# Fitting a minibinder to a strand edge and a helix

The edge of a β-strand poses two chemical problems for a binder. Its backbone needs hydrogen-bond partners in the proper register, while its side chains need neighbours of suitable shape and charge. On this target, a predicted organic radical activating enzyme from Methanosphaera, the strand alternates charged and hydrophobic residues and lies beside a helix.

Target sequence: MFLRVNTIIENTMVEGPGNRTSIFVQGCLKHCIGCNSPQTWDLDGGILYDVKKLAKNILKNKDIEGVTFSGGEPFLQSKALGELAVILHDNGLSIVTFTGYTYDIIRKINCSNWNKLLSQTDILISGFFNQDKITYKKPWIGSLNQKYHFLTDKYSYLENNLDSIENKIEIRLNKDGSFVVNGMGNNKEIRKFFENMM

Starting binder, 87 residues: GKIKRLLIEVILDASGLSDDTLDEMARRIADELKDMGGVRVVAYADYRQGTVVVEIHVRNLTMREILEAARRVVRAYRRLLREFESR

Backbone model:
């Protein structure tokens, strides 16, 4: 089974608890104003990865505590991500999933593939990015309308301590002048700044 | 307004440079920001990845002031990369 991926960041501290591999999936239908990753919108972009081979490669990294599903819209590829998540969980890695959908909509749709991905998710971060509600004060979210759902006991200890987690933004700068900005805050302003310099 | 607390981590690709050169890059980039108020800078090499990591710990700065710190890091990185690759 294949997963369509825009980018994989092998080690990041800004896409959920601890050091994580973050998979930015390709394809999104929502196209939010101010989206931090518009390059992930194209349903036909990115690269196809065999799910089992991808899982094997991720598991070679002994420095991560989990994997984060982000990018475009993970629920558009829920069958592939569900299969990947089972393998990763069976090997002791936690799962954080970002989605533009609300938790209520996911439950109403009650799709078996969506339920499988949800069942393998330790933290769901739901809600579209709303540029009118930008925040720097909460970890991993970029706007105040986004919500944390602690779906397993793995990270339940964080639920009342989120404000103590220092917000971080990562900027990766390549030799050719290209760059990546990760983190949910006001990345649009940061990205514009770097585009004007490059 | 002012952002009370934020960590900006800038990860600079310096693959192909020796470990000693990575350390020199980290030190010289940190020096570019040592006089800047409202920031504490920690810079170090990641020898396995071939990168220099610059942590900018921000206290009570506007986004504009934070981005000025990032500008100094980028300018220093570009200059040093050209210098070191021409050796």
């Amino acid at each position: 089974m294949f997963l369509r991926v825009n980018t994989i960041i092998e080690n990041t501290m800004v896409e959920g608890p601890g050091n994580r591999t973050s998979i930015f999936v390709q394809g999104c239908l929502k196209h939010c104003i101010g989206c931090n990753s518009p390059q992930t919108w194209d349903l036909d972009g990115g690269i196809l990865y065999d799910v089992k081979k991808l899982a094997k490669n991720i598991l070679k990294n002994k420095d991560i505590e989990g994997v984060t599903f982000s990018g475009g819209e993970p629920f558009l590829q829920s069958k592939a991500l569900g299969e990947l998540a089972v393998i990763l969980h069976d090997n002791g890695l936690s799962i954080v999933t970002f989605t533009g959908y609300t938790y209520d909509i996911i439950r109403k749709i009650n799709c078996s593939n969506w339920n499988k991905l949800l069942s393998q998710t330790d933290i769901l971060i739901s809600g579209f990015f709303n540029q009118d509600k930008i925040t720097y004060k909460k970890p991993w979210i970029g706007s105040l309308n986004q919500k944390y759902h602690f779906l397993t006991d793995k990270y339940s200890y964080l639920e009342n301590n989120l404000d103590s987690i220092e917000n971080k933004i990562e900027i990766r700068l390549n030799k050719d002048g290209s760059f990546v900005v990760n983190g949910m805050g006001n990345n649009k302003e940061i990205r514009k700044f770097f585009e004007n310099m490059m | 307004g002012k952002i009370k607390r934020l960590l900006i981590e800038v990860i600079l690709d310096a693959s192909g440079l020796s470990d000693d050169t990575l350390d020199e890059m980290a030190r010289r980039i940190a020096d570019e920001l040592k006089d800047m108020g409202g920031v504490r800078v920690v810079a170090y090499a990641d020898y396995r990845q071939g990168t220099v990591v610059v942590e900018i710990h921000v206290r009570n700065l506007t986004m504009r002031e934070i981005l000025e710190a990032a500008r100094r890091v980028v300018r220093a990185y570009r200059r040093l990369l050209r210098e070191f690759e021409s050796r």

All structures and effects described here come from computer prediction rather than measurement, and real binding may differ.

The binder pairs its first strand with target residues Asn167 to Leu173 and rests its second helix against the target's Phe193, Phe194 and Met197. Each trial mutates the working design, meaning the best binder so far, which is replaced only when a variant improves on it.

## The strand's end and the flanking contacts

Problem: The binder's Asp13 pairs its backbone with target Leu173 and touches Asn174 and Lys175. Does D13P gain or lose affinity?

Solution: Neither; predicted affinity is conserved, and Asp13 stays. Proline has no amide hydrogen and the backbone bond disappears, but its ring lies against all three target residues, which may compensate.

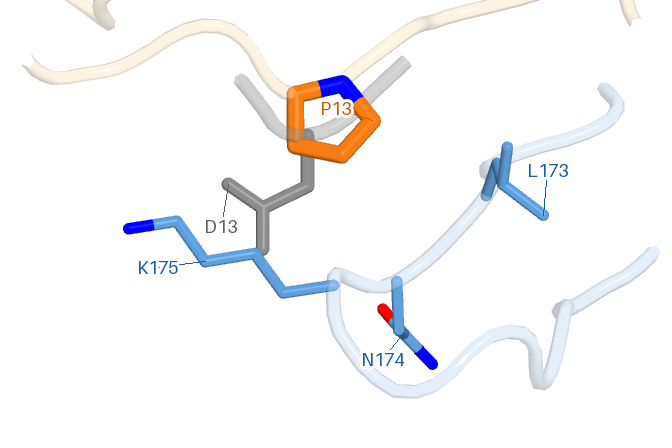
D13P beside target Leu173, Asn174 and Lys175, with the old side chain gray, the new one orange and target residues blue. Here and below, any dashes link polar atoms that lie close in one sampled model; only those that persist from model to model count as bonds in the text.

Problem: Gln49, in a binder loop, makes no lasting contact with the target. Could Q49R cost the binder some grip?

Solution: No, the modelled grip tightens, and Q49R enters the working design. Arg49 forms a salt bridge with target Asp63, already a partner of the binder's Arg48. Arginine's reach and positive charge probably account for the gain.

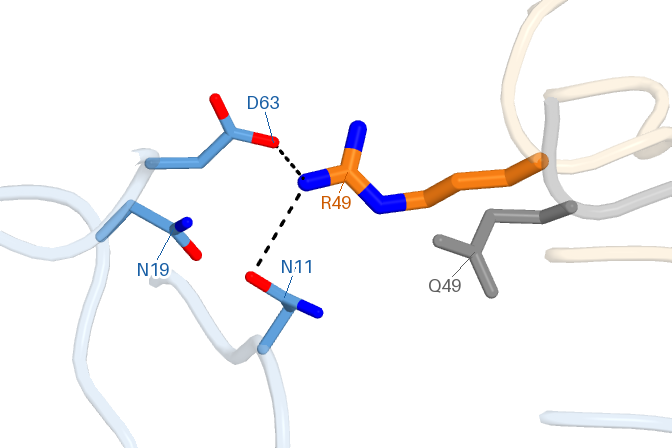
Q49R with target Asn11, Asn19 and Asp63.

Problem: Met63, on the binder's second helix, nestles against target Tyr136, Glu189 and Ile190. Would M63R be preferred over the working design?

Solution: No, the working design is predicted to bind better. Arg63 makes a salt bridge with target Glu189 but leaves the other two residues, and binder Leu7 loses its backbone bond to target Asn167. The charge pair apparently cannot repay those losses.

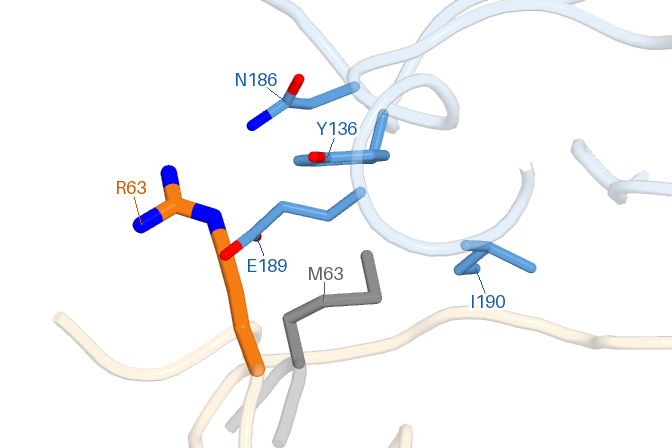
M63R with target Tyr136, Glu189 and Ile190.

## Around the target's Leu173

Problem: The binder's Leu12 leans on target Leu173. With L12A, would the complex be more or less stable?

Solution: About equally stable in the model, so Leu12 remains. Alanine still reaches the same leucine, and binder Val10 now touches it too, perhaps making up for the missing bulk.

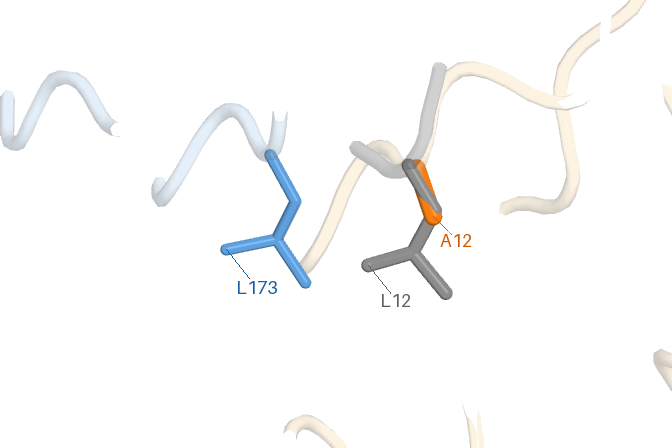
L12A beside target Leu173.

Problem: Consider L12I, at that same contact with target Leu173. Does it raise, lower or preserve binding?

Solution: It preserves predicted binding and is not adopted. Ile12 only grazes the leucine, binder Val10 again steps in, and the binder's helix loses contacts with target Leu173 and Lys175. Side-chain shape seems to matter little at position 12.

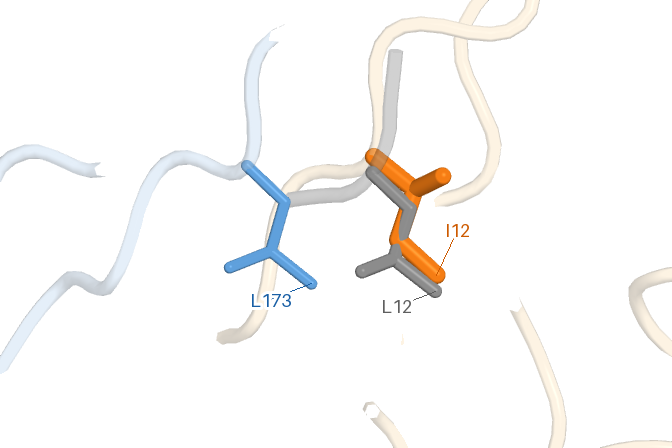
L12I beside target Leu173.

Problem: Tyr77, on the binder's helix, also rests on target Leu173. Would you keep Y77F or drop it?

Solution: Either way, computed binding doesn't shift, and the working design is unchanged. Phenylalanine holds the same contact, suggesting that the tyrosine hydroxyl adds little.

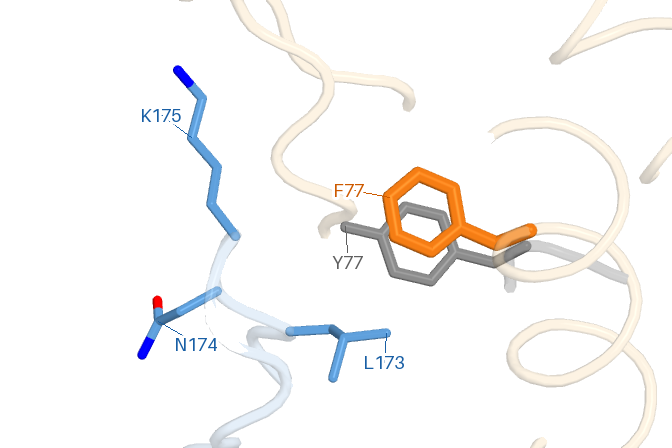
Y77F with target Leu173, Asn174 and Lys175.

## The two faces of the target strand

Problem: The binder's Glu9 forms a salt bridge with target Lys168, sits near Glu170, and pairs its backbone with Ile169 and Ile171. Does E9I gain or lose affinity?

Solution: It gains predicted affinity and is carried forward. Ile9 keeps the backbone bonds and lies against target Glu170. Relief of charge repulsion, along with isoleucine's preference for strands, plausibly outweighs the lost salt bridge.

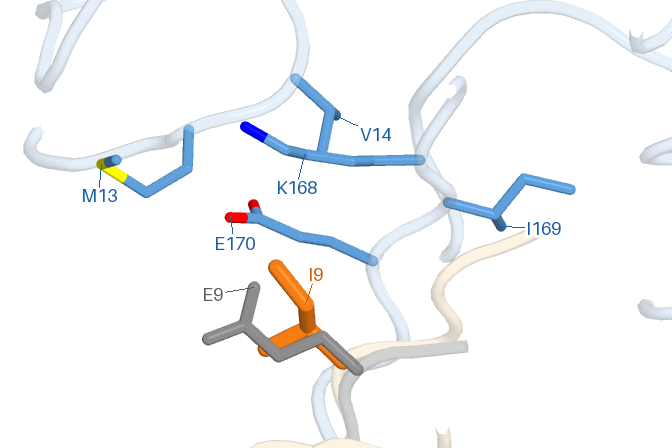
E9I with target Lys168, Ile169 and Glu170.

Problem: On the binder's helix, Ala70 touches target Phe194, and Tyr77 touches target Leu173. Could A70L+Y77W cost some grip?

Solution: No, the grip is expected to tighten, and both mutations join the working design. Leu70 spans target Ile171 and Phe194, while Trp77 covers target Leu173, Asn174 and Lys175. The larger side chains probably fill the interface better, though neither can be credited alone.

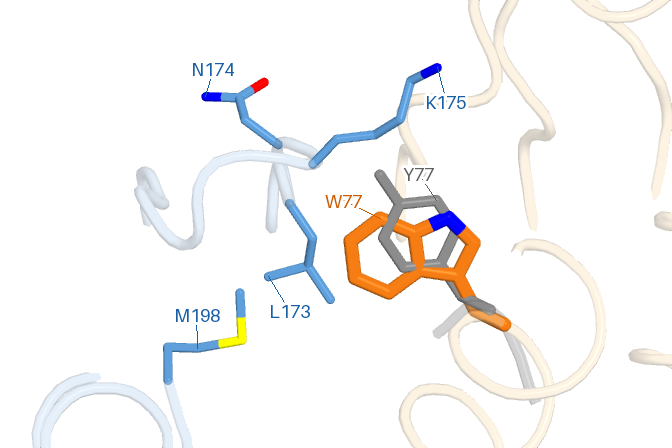
Y77W with target Leu173, Asn174, Lys175 and Met198.

Problem: The binder's Ser15, in the loop after its first strand, hydrogen-bonds through its backbone to target Lys175. Would S15P be preferred?

Solution: No, the working design binds better in the prediction. Pro15 touches that lysine but loses the hydrogen bond, and binder Asp13 and Leu81 stop packing against it. Proline's rigid ring may suit this loop poorly.

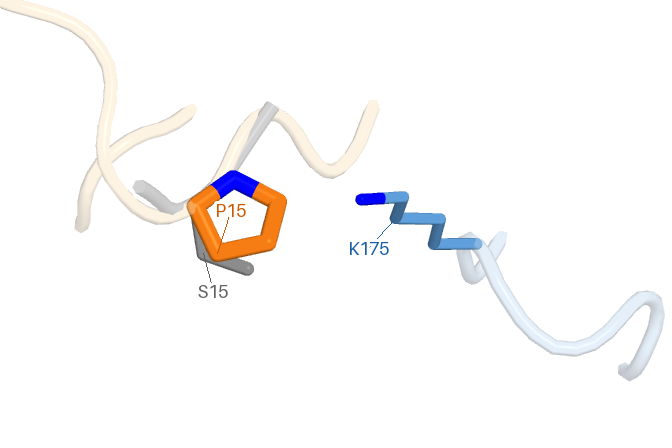
S15P beside target Lys175.

Problem: The binder's Ile11 lies against target Arg172 and pairs with the backbone of Ile171 and Leu173, while binder Arg49 bridges to target Asp63. Would I11W+R49K make the complex more or less stable?

Solution: Less stable, by prediction, so both are set aside. Trp11 keeps isoleucine's contacts and adds target Glu170, whereas Lys49 finds no lasting partner. The lost salt bridge is a likely cause, but the bulky tryptophan could also contribute.

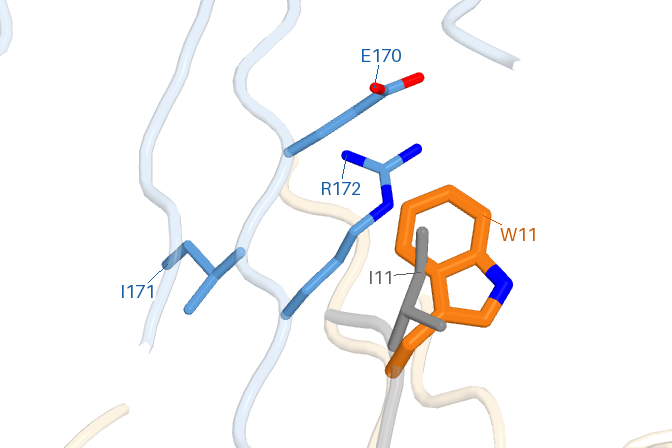
I11W with target Glu170, Ile171 and Arg172.

Problem: The binder's Leu6 contacts target Asn167, Lys168, Ile169 and Met184. Does L6V raise, lower or preserve binding?

Solution: It preserves modelled binding, and Leu6 stays. The shorter valine reaches only target Asn167 and Met184, so the other contacts appear dispensable.

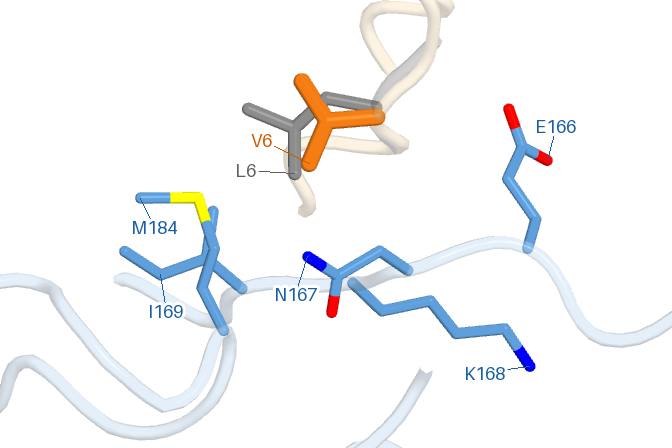
L6V with target Asn167, Lys168, Ile169 and Met184.

Problem: I11E puts an acid where the binder's Ile11 meets target Arg172. Would you keep it or drop it?

Solution: Drop it; predicted binding suffers. Glu11 keeps the backbone bonds and forms a salt bridge with that arginine. However, binder Arg49 loses target Asp63 and sits near the like-charged target Arg172, while binder Val74 loses target Phe194. The new charge pair may disrupt a more useful one.

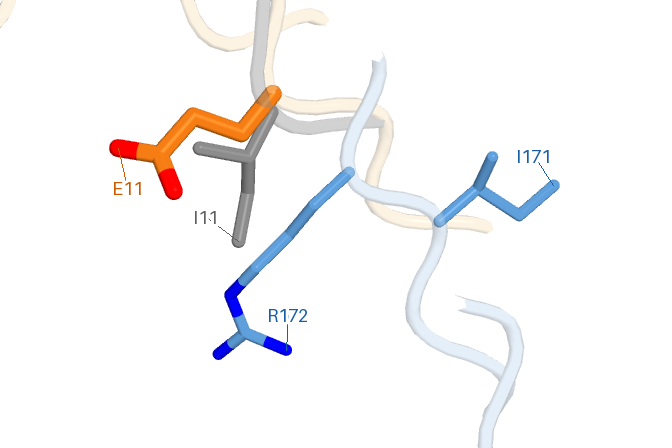
I11E with target Ile171 and Arg172.

## The target's surrounding loops

Problem: The binder's Arg5 forms a salt bridge with target Glu166 and hydrogen-bonds to the backbone of target Ser164. Does R5T gain or lose affinity?

Solution: It loses computed affinity, so Arg5 remains. Threonine suits a strand, but here it makes no consistent target contact, probably because it lacks arginine's length and charge.

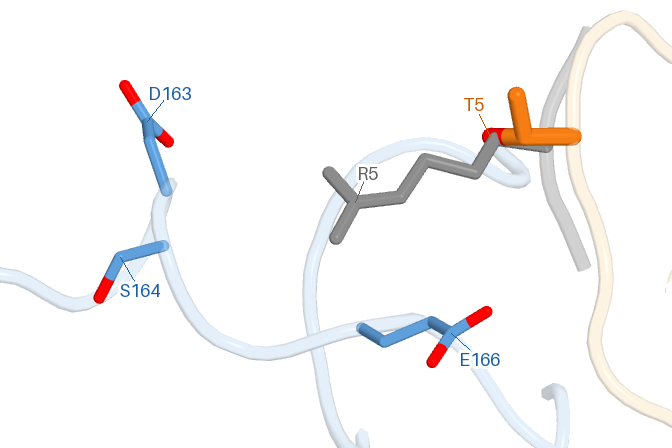
R5T with target Asp163, Ser164 and Glu166.

Problem: The binder's Leu7 touches target Glu166 and Lys168 and pairs with the backbone of Asn167 and Ile169. Binder Met63 touches target Glu189 and Ile190. Could L7Y+M63Y cost some grip?

Solution: Yes, the predicted grip loosens, and neither is kept. Tyr63 retains the packing and adds hydrogen bonds to target Tyr136 and the Asn186 backbone, but Tyr7 loses its backbone bond to target Asn167. Frayed strand pairing may be responsible, though the two mutations' effects cannot be separated.

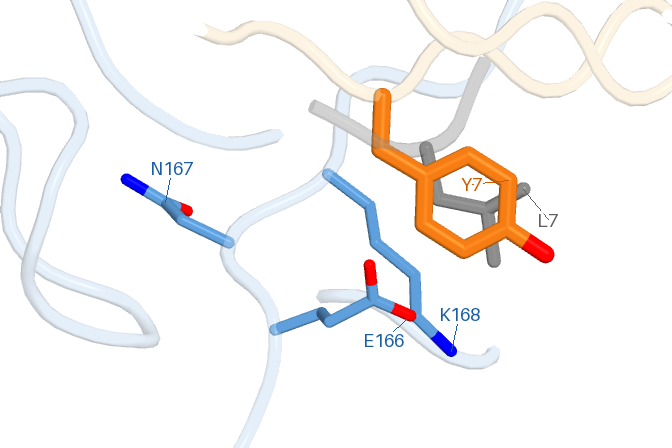
L7Y with target Glu166, Asn167 and Lys168.

Problem: The binder's Arg49 holds a salt bridge with target Asp63. Would R49T be preferred?

Solution: No, the working design is expected to bind better. Thr49 has no stable target partner, like glutamine and lysine before it, which supports the idea that arginine's salt bridge matters.

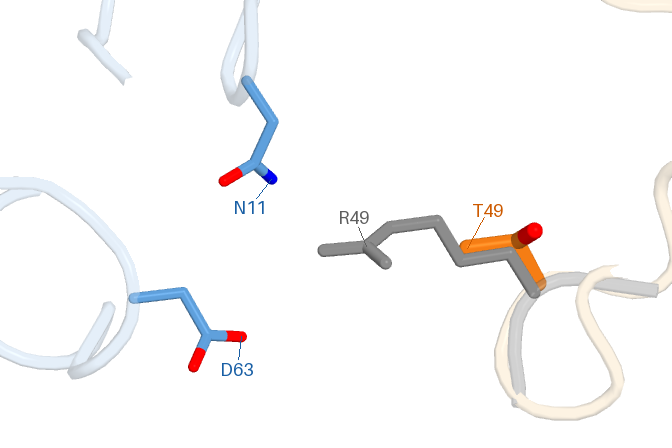
R49T with target Asn11 and Asp63.

## The whole interface

The best design carries E9I+Q49R+A70L+Y77W. It is predicted to bind far better than the start, with a confidently modelled interface.

Final sequence: GKIKRLLIIVILDASGLSDDTLDEMARRIADELKDMGGVRVVAYADYRRGTVVVEIHVRNLTMREILEALRRVVRAWRRLLREFESR

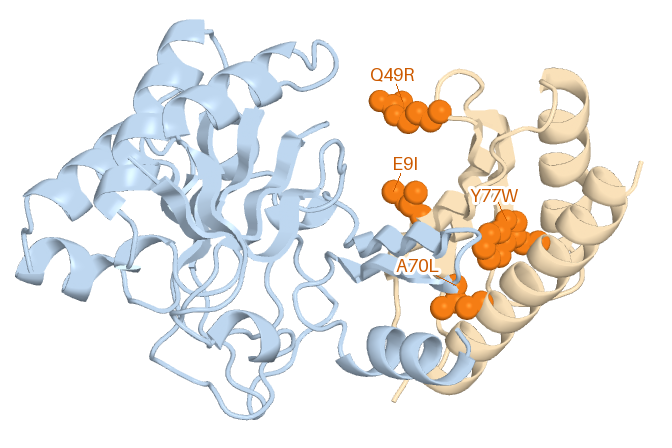
The final complex, with the target pale blue, the binder pale orange and the side chains that differ from the start as orange spheres.

The predictions favor a binder strand that pairs with the target through positions 7, 9, 11 and 13, with isoleucine rather than glutamate at 9 and 11. They favor arginines at binder positions 5 and 49, reaching target Glu166 and Asp63. On the binder's helix, they favor methionine over arginine at 63, and Leu70 together with Trp77 to cover the target's hydrophobic face.

Binder positions 6 and 12 tolerate smaller hydrophobic residues, and 13 accepts proline. The models argue against proline at 15, against replacing either arginine, and against new salt bridges or hydrogen bonds that come at the expense of packing and strand pairing.